The binder covers a patch of a DUF5615 domain-containing protein from Terriglobia, where the face of a helix lies beside a strand and the loop leading into it. The patch mixes nonpolar side chains, charged groups and exposed backbone.

Target sequence: MIRFLADANFNFSIVKGCRHREPAMDFLSANEAGLDGIPDPDVLAIASDENRILVTHGIKTMPQHFGDFLMTVRSCPGVFLVSQDEAIAVVVDELVLIWAASDAQEWENRIVKLPRL

Starting design, a 93-residue minibinder: QETKTVTITINKKALKDKKLHVIDEDDGLVIVIKPEKTSDGEVVIKVVAFAIDEPASFAEAVTDDDETVTVTLELPSPNLDDDVTITLTVFVQ

A model of the two together, with the target as the first chain:
Amino acid sequence: MIRFLADANFNFSIVKGCRHREPAMDFLSANEAGLDGIPDPDVLAIASDENRILVTHGIKTMPQHFGDFLMTVRSCPGVFLVSQDEAIAVVVDELVLIWAASDAQEWENRIVKLPRL
Amino acid sequence: QETKTVTITINKKALKDKKLHVIDEDDGLVIVIKPEKTSDGEVVIKVVAFAIDEPASFAEAVTDDDETVTVTLELPSPNLDDDVTITLTVFVQ
């Protein structure tokens, strides 16, 4: 099953919404884990080491870090980019759908903007 | 799935041991370029390229050319026009 990591600045209401809809979903929050202030490249490395898709609002900055990471490590579980402007319910619906209806391998070495539907 | 060929020509003096980022926000294309030395002293130019929503592509080139290196990548469409050629002139500052 897909596992997620939300970076420390990710809207926690989305994490809570996902957990409410699907209590079996493994959605780790960097904020809850005490990983505040960790630079984006290090958060991405932590997500990759734990085989988690990173979920972030860093649309402008994370693509560069993703490229740098792949240059060195050559493999990443994936990154989901979410605009701060998206409605929480829309993002929750799509994350739950992805978790329920897709395989983790579909997202390897991909950086994807949500929502896609 | 349709792919596009991207040809990247890089001045080797501009690269040396530096990493470069090329970002085309209009096409959503990100290219990362890094020279690396092998144990034999040769220079390999490593490239990672991706568009948002598409899988990343990897390429490497080794060359004896003193001035330039050319790397050809196949990138997944849909965000690129047909037959895109990107030529980079890179100055180290």
């Amino acid at each position: 099953m897909i596992r997620f990591l939300a970076d420390a600045n990710f809207n926690f209401s989305i994490v809570k919404g996902c957990r409410h809809r699907e209590p079996a979903m493994d959605f780790l929050s960097a904020n809850e884990a005490g990983l505040d202030g960790i630079p984006d490249p290090d958060v991405l490395a932590i997500a990759s080491d734990e085989n988690r898709i990173l979920v972030t609002h860093g649309i402008k900055t994370m693509p560069q870090h993703f490229g740098d990471f792949l240059m060195t490590v050559r493999s990443c579980p994936g990154v989901f980019l979410v605009s701060q402007d998206e409605a929480i319910a829309v993002v929750v619906d799509e994350l739950v759908l992805i978790w329920a209806a897709s395989d983790a391998q579909e997202w390897e070495n991909r950086i994807v903007k949500l929502p896609r539907l | 799935q349709e792919t596009k060929t991207v040809t990247i020509t890089i001045n080797k003096k501009a690269l040396k041991d530096k990493k470069l980022h090329v970002i085309d926000e209009d096409d959503g294309l990100v290219i990362v370029i890094k020279p690396e030395k092998t144990s034999d002293g040769e220079v390999v130019i490593k490239v990672v390229a991706f568009a948002i929503d598409e899988p990343a592509s990897f390429a490497e080139a080794v060359t004896d050319d003193d001035e330039t290196v050319t790397v050809t990548l196949e990138l997944p469409s849909p965000n690129l026009d047909d037959d895109v050629t990107i030529t980079l002139t890179v100055f180290v500052q």

All structures and effects on binding described here are computer predictions, not laboratory measurements. Mutations are always in the binder, and each mutant is built from and compared with the current lead, the best design so far.

Problem: What does H21→Y do to the starting design?

Solution: It is predicted to impair binding. H21, on the binder's second strand, rests against Q64 and D68 of the target helix and hydrogen-bonds to D68. Tyrosine keeps the packing but loses the bond, suggesting that a ring alone is not enough here.

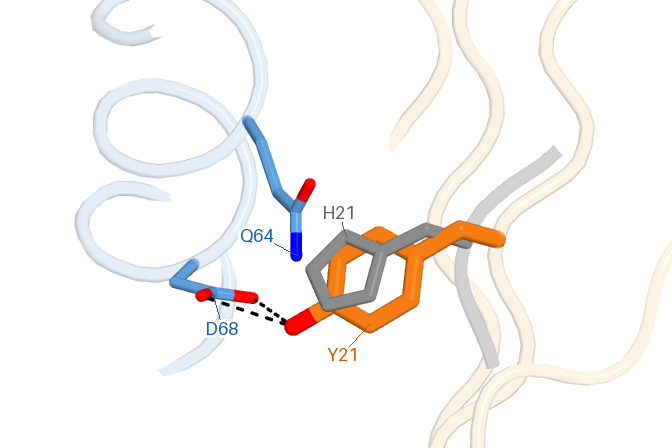
H21→Y beside target Q64 and D68, with the old side chain gray, the new one orange and target residues blue. Only one of the repeated predictions is pictured each time, with dashes for its possible hydrogen bonds; the description keeps to bonds found in a majority of the models.

Problem: How does H21→N fare at the same position?

Solution: It is predicted to weaken binding greatly. The mutant has no reliable placement on the target, so its contacts are unknown. Asparagine can form hydrogen bonds, but may be too short to replace histidine against target Q64 and D68.

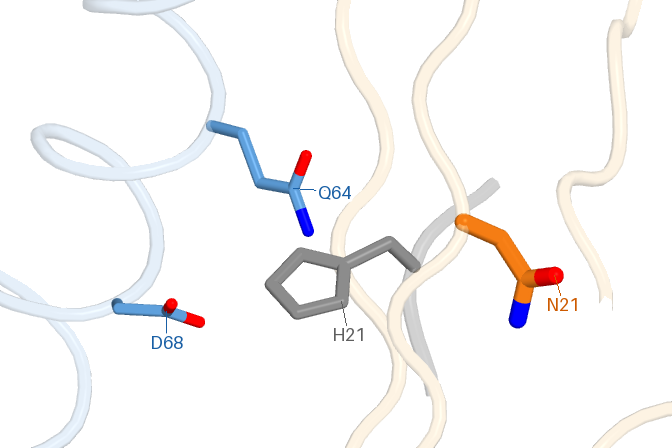
H21→N with target Q64 and D68.

Problem: What follows from F50→W + A56→N + F58→A?

Solution: This mutant badly underperforms in silico, and its position is uncertain. In the current lead, F50 on the fourth strand sits against target P63, F66, G67 and I111, while F58 on the fifth meets target L70 and R74. Binder loop residue A56 bonds to target N109, backbone to backbone. Enlarging one ring and removing another may spoil the fit, but the effects cannot be separated.

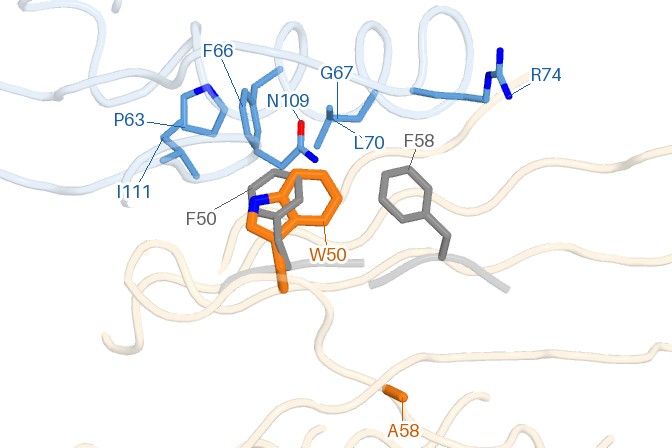
F50→W and F58→A among target P63, F66, G67, L70, R74, N109 and I111.

Problem: Does P55→W change the prediction?

Solution: It is expected to hurt. Proline and tryptophan both lie against target R110 from this binder loop, so the contacts do not explain the difference.

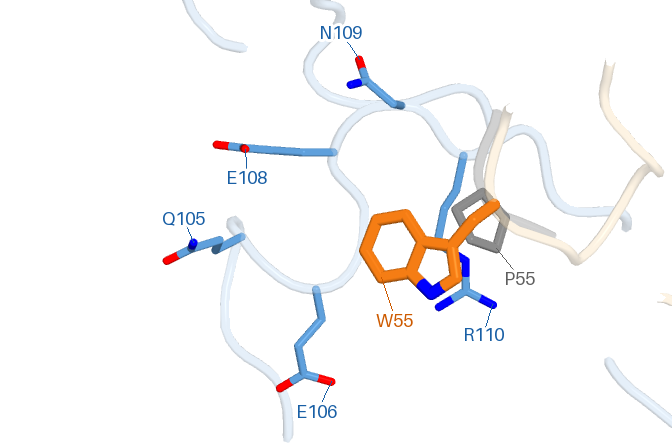
P55→W with target Q105, E106, E108, N109 and R110.

Problem: What about F50→N + P55→D + A56→Y?

Solution: The combination is predicted to impair binding severely, and no dependable complex emerges. Polar asparagine seems a poor match for the nonpolar target surface under binder F50, although the loop mutations beside target R110 and N109 may also contribute.

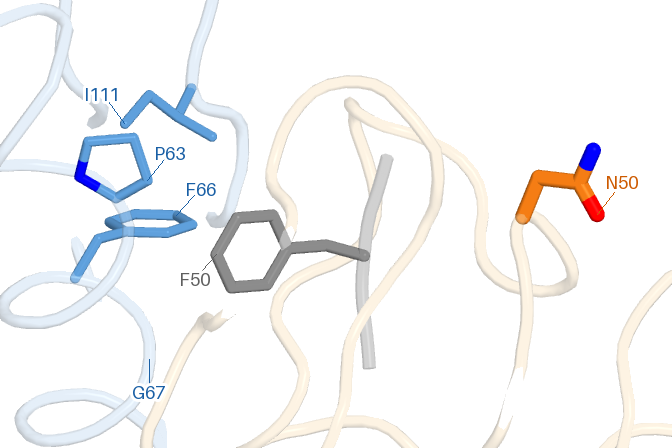
F50→N, overlaid on the current lead's pose, with target P63, F66, G67 and I111.

Problem: How does H21→R + F50→M + P55→Q compare?

Solution: It is expected to hurt considerably. Three rings that met the target helix, I111 and R110 give way to flexible chains. Lost shape complementarity is plausible, but the modelled arrangement is too uncertain to confirm it or to single out a mutation.

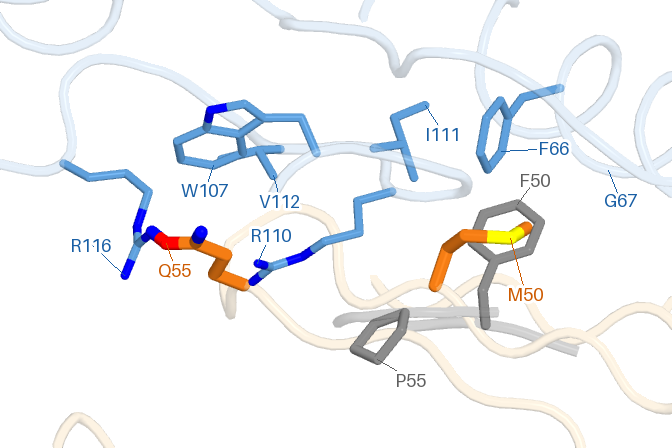
F50→M and P55→Q with target residues including F66, G67, R110 and I111.

Problem: What is the effect of H21→A + I52→W + P55→T?

Solution: Binding is predicted to weaken sharply, with no trustworthy docking. Alanine cannot hydrogen-bond to target D68 as histidine does, and tryptophan may crowd the spot where binder loop residue I52 meets target P63 and I111. Threonine also replaces the proline against target R110, so the cause remains open.

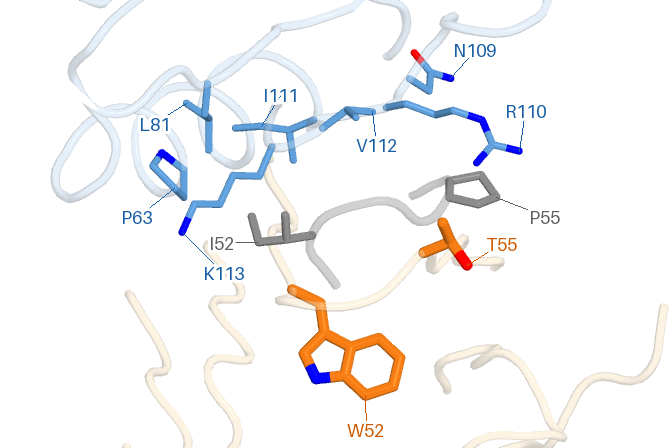
I52→W and P55→T, overlaid on the current lead's pose, with target residues including P63, L81, R110 and I111.

Problem: What happens with I23→V?

Solution: It is predicted to impair binding greatly. I23, on the binder's second strand, leans on target Q64, and the valine mutant cannot be placed with confidence. Isoleucine's extra carbon may supply needed reach, though that contact hardly explains so large an effect.

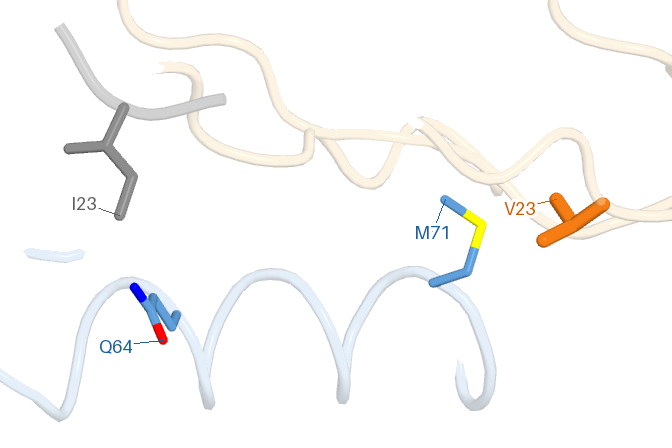
I23→V, overlaid on the current lead's pose, with target Q64 and M71.

Problem: How does F50→W do alone?

Solution: It underperforms by a wide margin in silico, leaving the binding geometry unresolved. Phenylalanine spans the target helix and I111, lying over G67, where the lack of a side chain leaves room. The larger indole probably does not fit. This mutation could by itself account for the setback in the earlier triple that contains it.

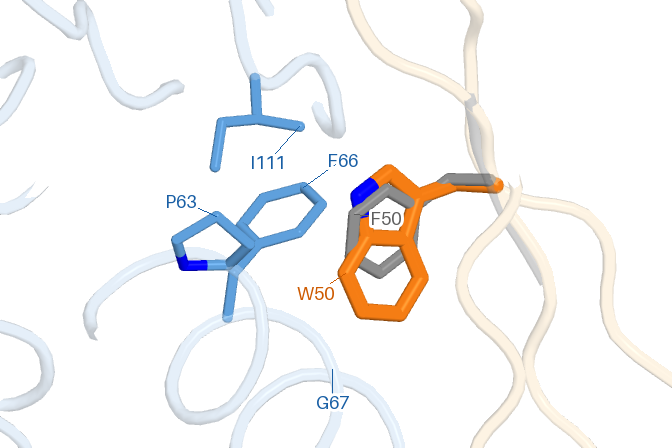
F50→W with target P63, F66, G67 and I111.

Problem: What does D53→G do?

Solution: It is predicted to strengthen binding, and the mutant becomes the current lead. This loop position loses a hydrogen bond to the backbone of target K113 but keeps its own backbone bonds to target R110 and I111. Next door, binder E54 gains a salt bridge with target R110. Glycine's flexibility may let the loop settle into that pairing.

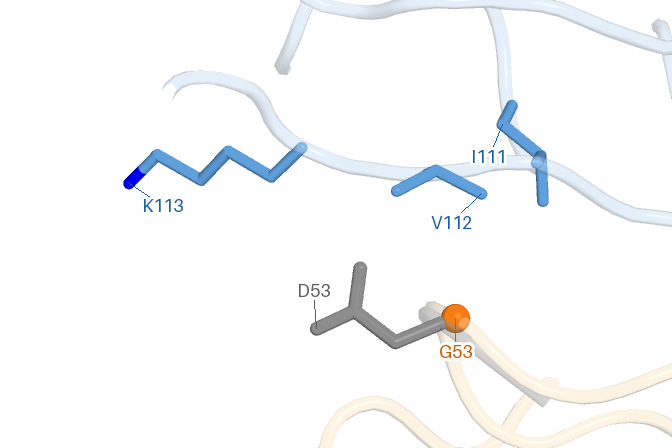
D53→G with target I111, V112 and K113.

Problem: With G53 in the binder, how does H21→S + E25→Y + V30→L fare?

Solution: It is expected to hurt. Serine loses target D68 and only grazes Q64, while tyrosine gives up the salt bridge from binder loop residue E25 to target K60. Leucine, on the third strand, meets target P63 more fully than valine, but binder I52 loses that contact. The lost polar interactions may outweigh any new packing.

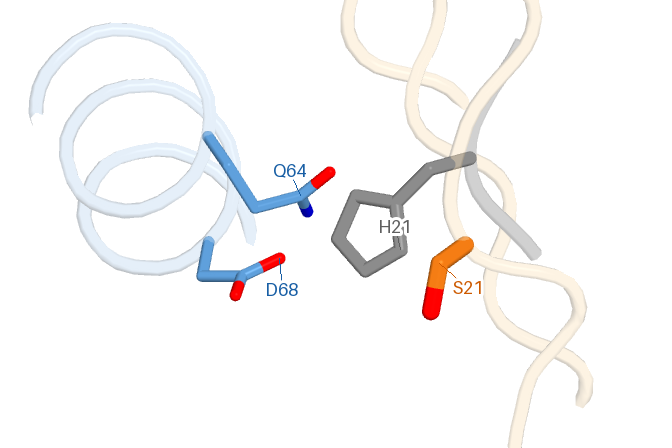
H21→S with target Q64 and D68.

Problem: What comes of E25→T + G53→Q + E54→T?

Solution: The set is predicted to weaken binding substantially and yields no credible complex. It removes the acids that pair with target K60 and R110, along with the glycine bonded to the target strand. Lost charge, reduced loop freedom or both could be responsible.

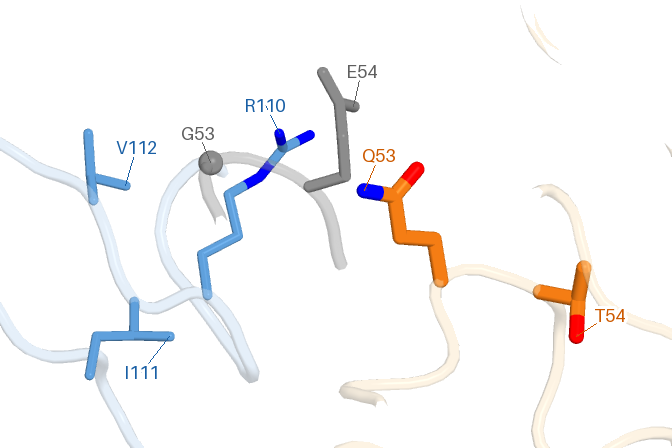
G53→Q and E54→T, overlaid on the current lead's pose, with target R110, I111 and V112.

Problem: How does V30→Y + E42→K + P55→K compare?

Solution: It is predicted to improve binding, and all three mutations pass into the current lead. Tyrosine rests on target P63, which valine only brushed. Binder K55 hydrogen-bonds to the backbone of target Q105 and E108 and still lies along R110, despite their shared positive charge. Position 42, on the binder's fourth strand, has no lasting contact before or after. The gains apparently outweigh two losses, binder I52 against target P63 and the salt bridge from binder E60 to target R74, but no single mutation can take the credit.

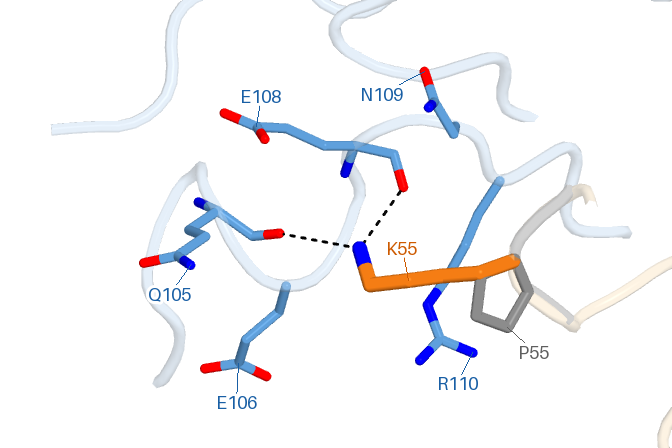
P55→K with target Q105, E106, E108, N109 and R110.

Problem: What does H21→T do in this background?

Solution: It underperforms in silico. Histidine touches target Q64 and bonds to D68, whereas threonine holds neither, probably because it is too short.

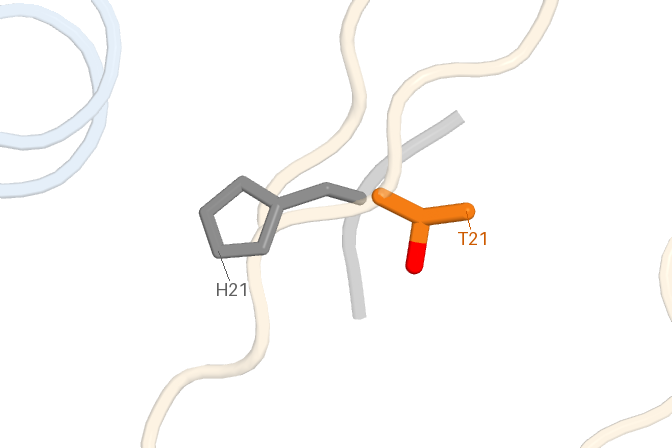
H21→T, with the old binder overlaid on the new pose and no target residue near enough to draw.

Problem: What is the effect of K19→R?

Solution: It is predicted to weaken binding. The loop lysine lies against target D68, while arginine forms a salt bridge with it and a hydrogen bond to target T72. These contacts look favorable and do not explain the outcome.

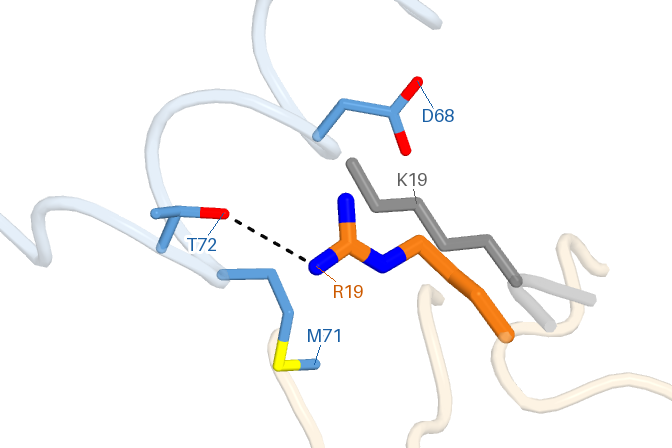
K19→R with target D68, M71 and T72.

Problem: What about K19→E + K34→I + E54→D?

Solution: Together they are expected to hurt a great deal. Glutamate loses touch with target D68, perhaps through repulsion, and binder H21 loses its bond to the same residue. The shorter aspartate drops the salt bridge to target R110 and only skims that region. Isoleucine, on the third strand, keeps lysine's contact with target M71. The disrupted polar contacts are likely causes, though none is isolated.

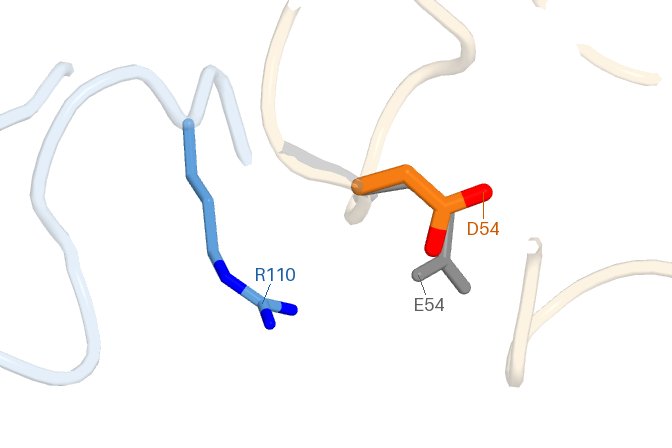
E54→D with target R110.

Problem: How does V69→T fare?

Solution: Predicted binding is about the same, and the current lead stays. Neither side chain on the binder's sixth strand steadily engages the target. Binder I52 regains contact with target P63, without clear benefit.

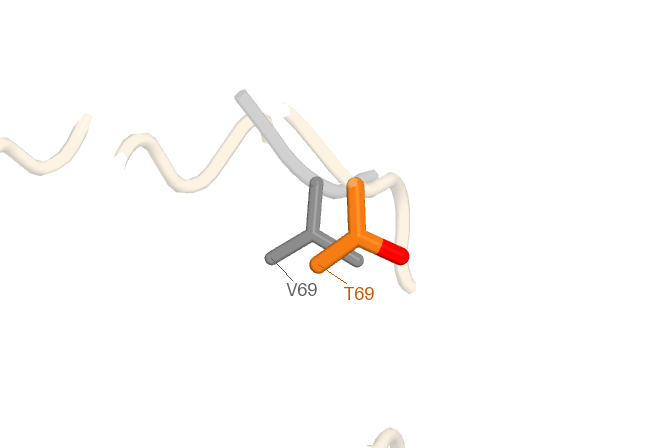
V69→T, with no target residue near enough to draw.

The best design overall carries V30→Y + E42→K + D53→G + P55→K. It far outperforms the start in silico, and its interface is confidently predicted.

Final sequence: QETKTVTITINKKALKDKKLHVIDEDDGLYIVIKPEKTSDGKVVIKVVAFAIGEKASFAEAVTDDDETVTVTLELPSPNLDDDVTITLTVFVQ

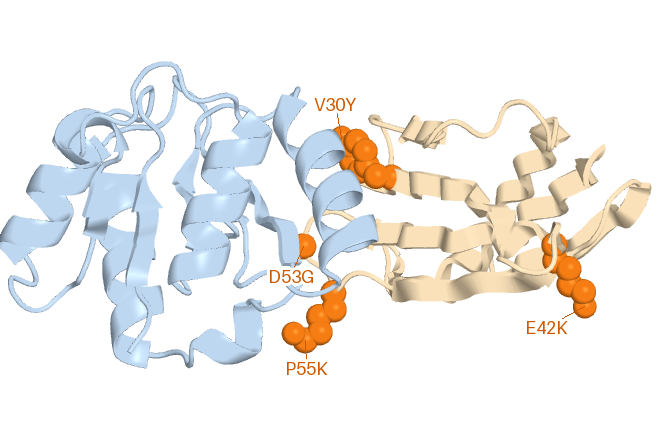
The final complex, with the target pale blue, the binder pale orange and side chains that differ from the start as orange spheres.

Against this target, the predictions favor a closely fitted nonpolar center. Binder F50 lies over target P63, F66, G67 and I111, flanked by binder Y30 and I52, while binder V32, V48 and F58 cover the area around target L70 and M71. On the helix's polar side they favor binder I23 against target Q64, and binder H21 and K19 against target D68, with the histidine supplying a hydrogen bond.

Along the target strand and its loop, they favor backbone bonds from binder G53 and A56, and a glutamate at binder position 54 long enough to reach target R110. Binder K55 adds bonds to the target backbone, though it and Y30 are supported only as part of a combination. The predictions argue against tryptophan at binder positions 50 or 55, shortening I23, replacing H21 or K19, and combinations that break the E54 salt bridge.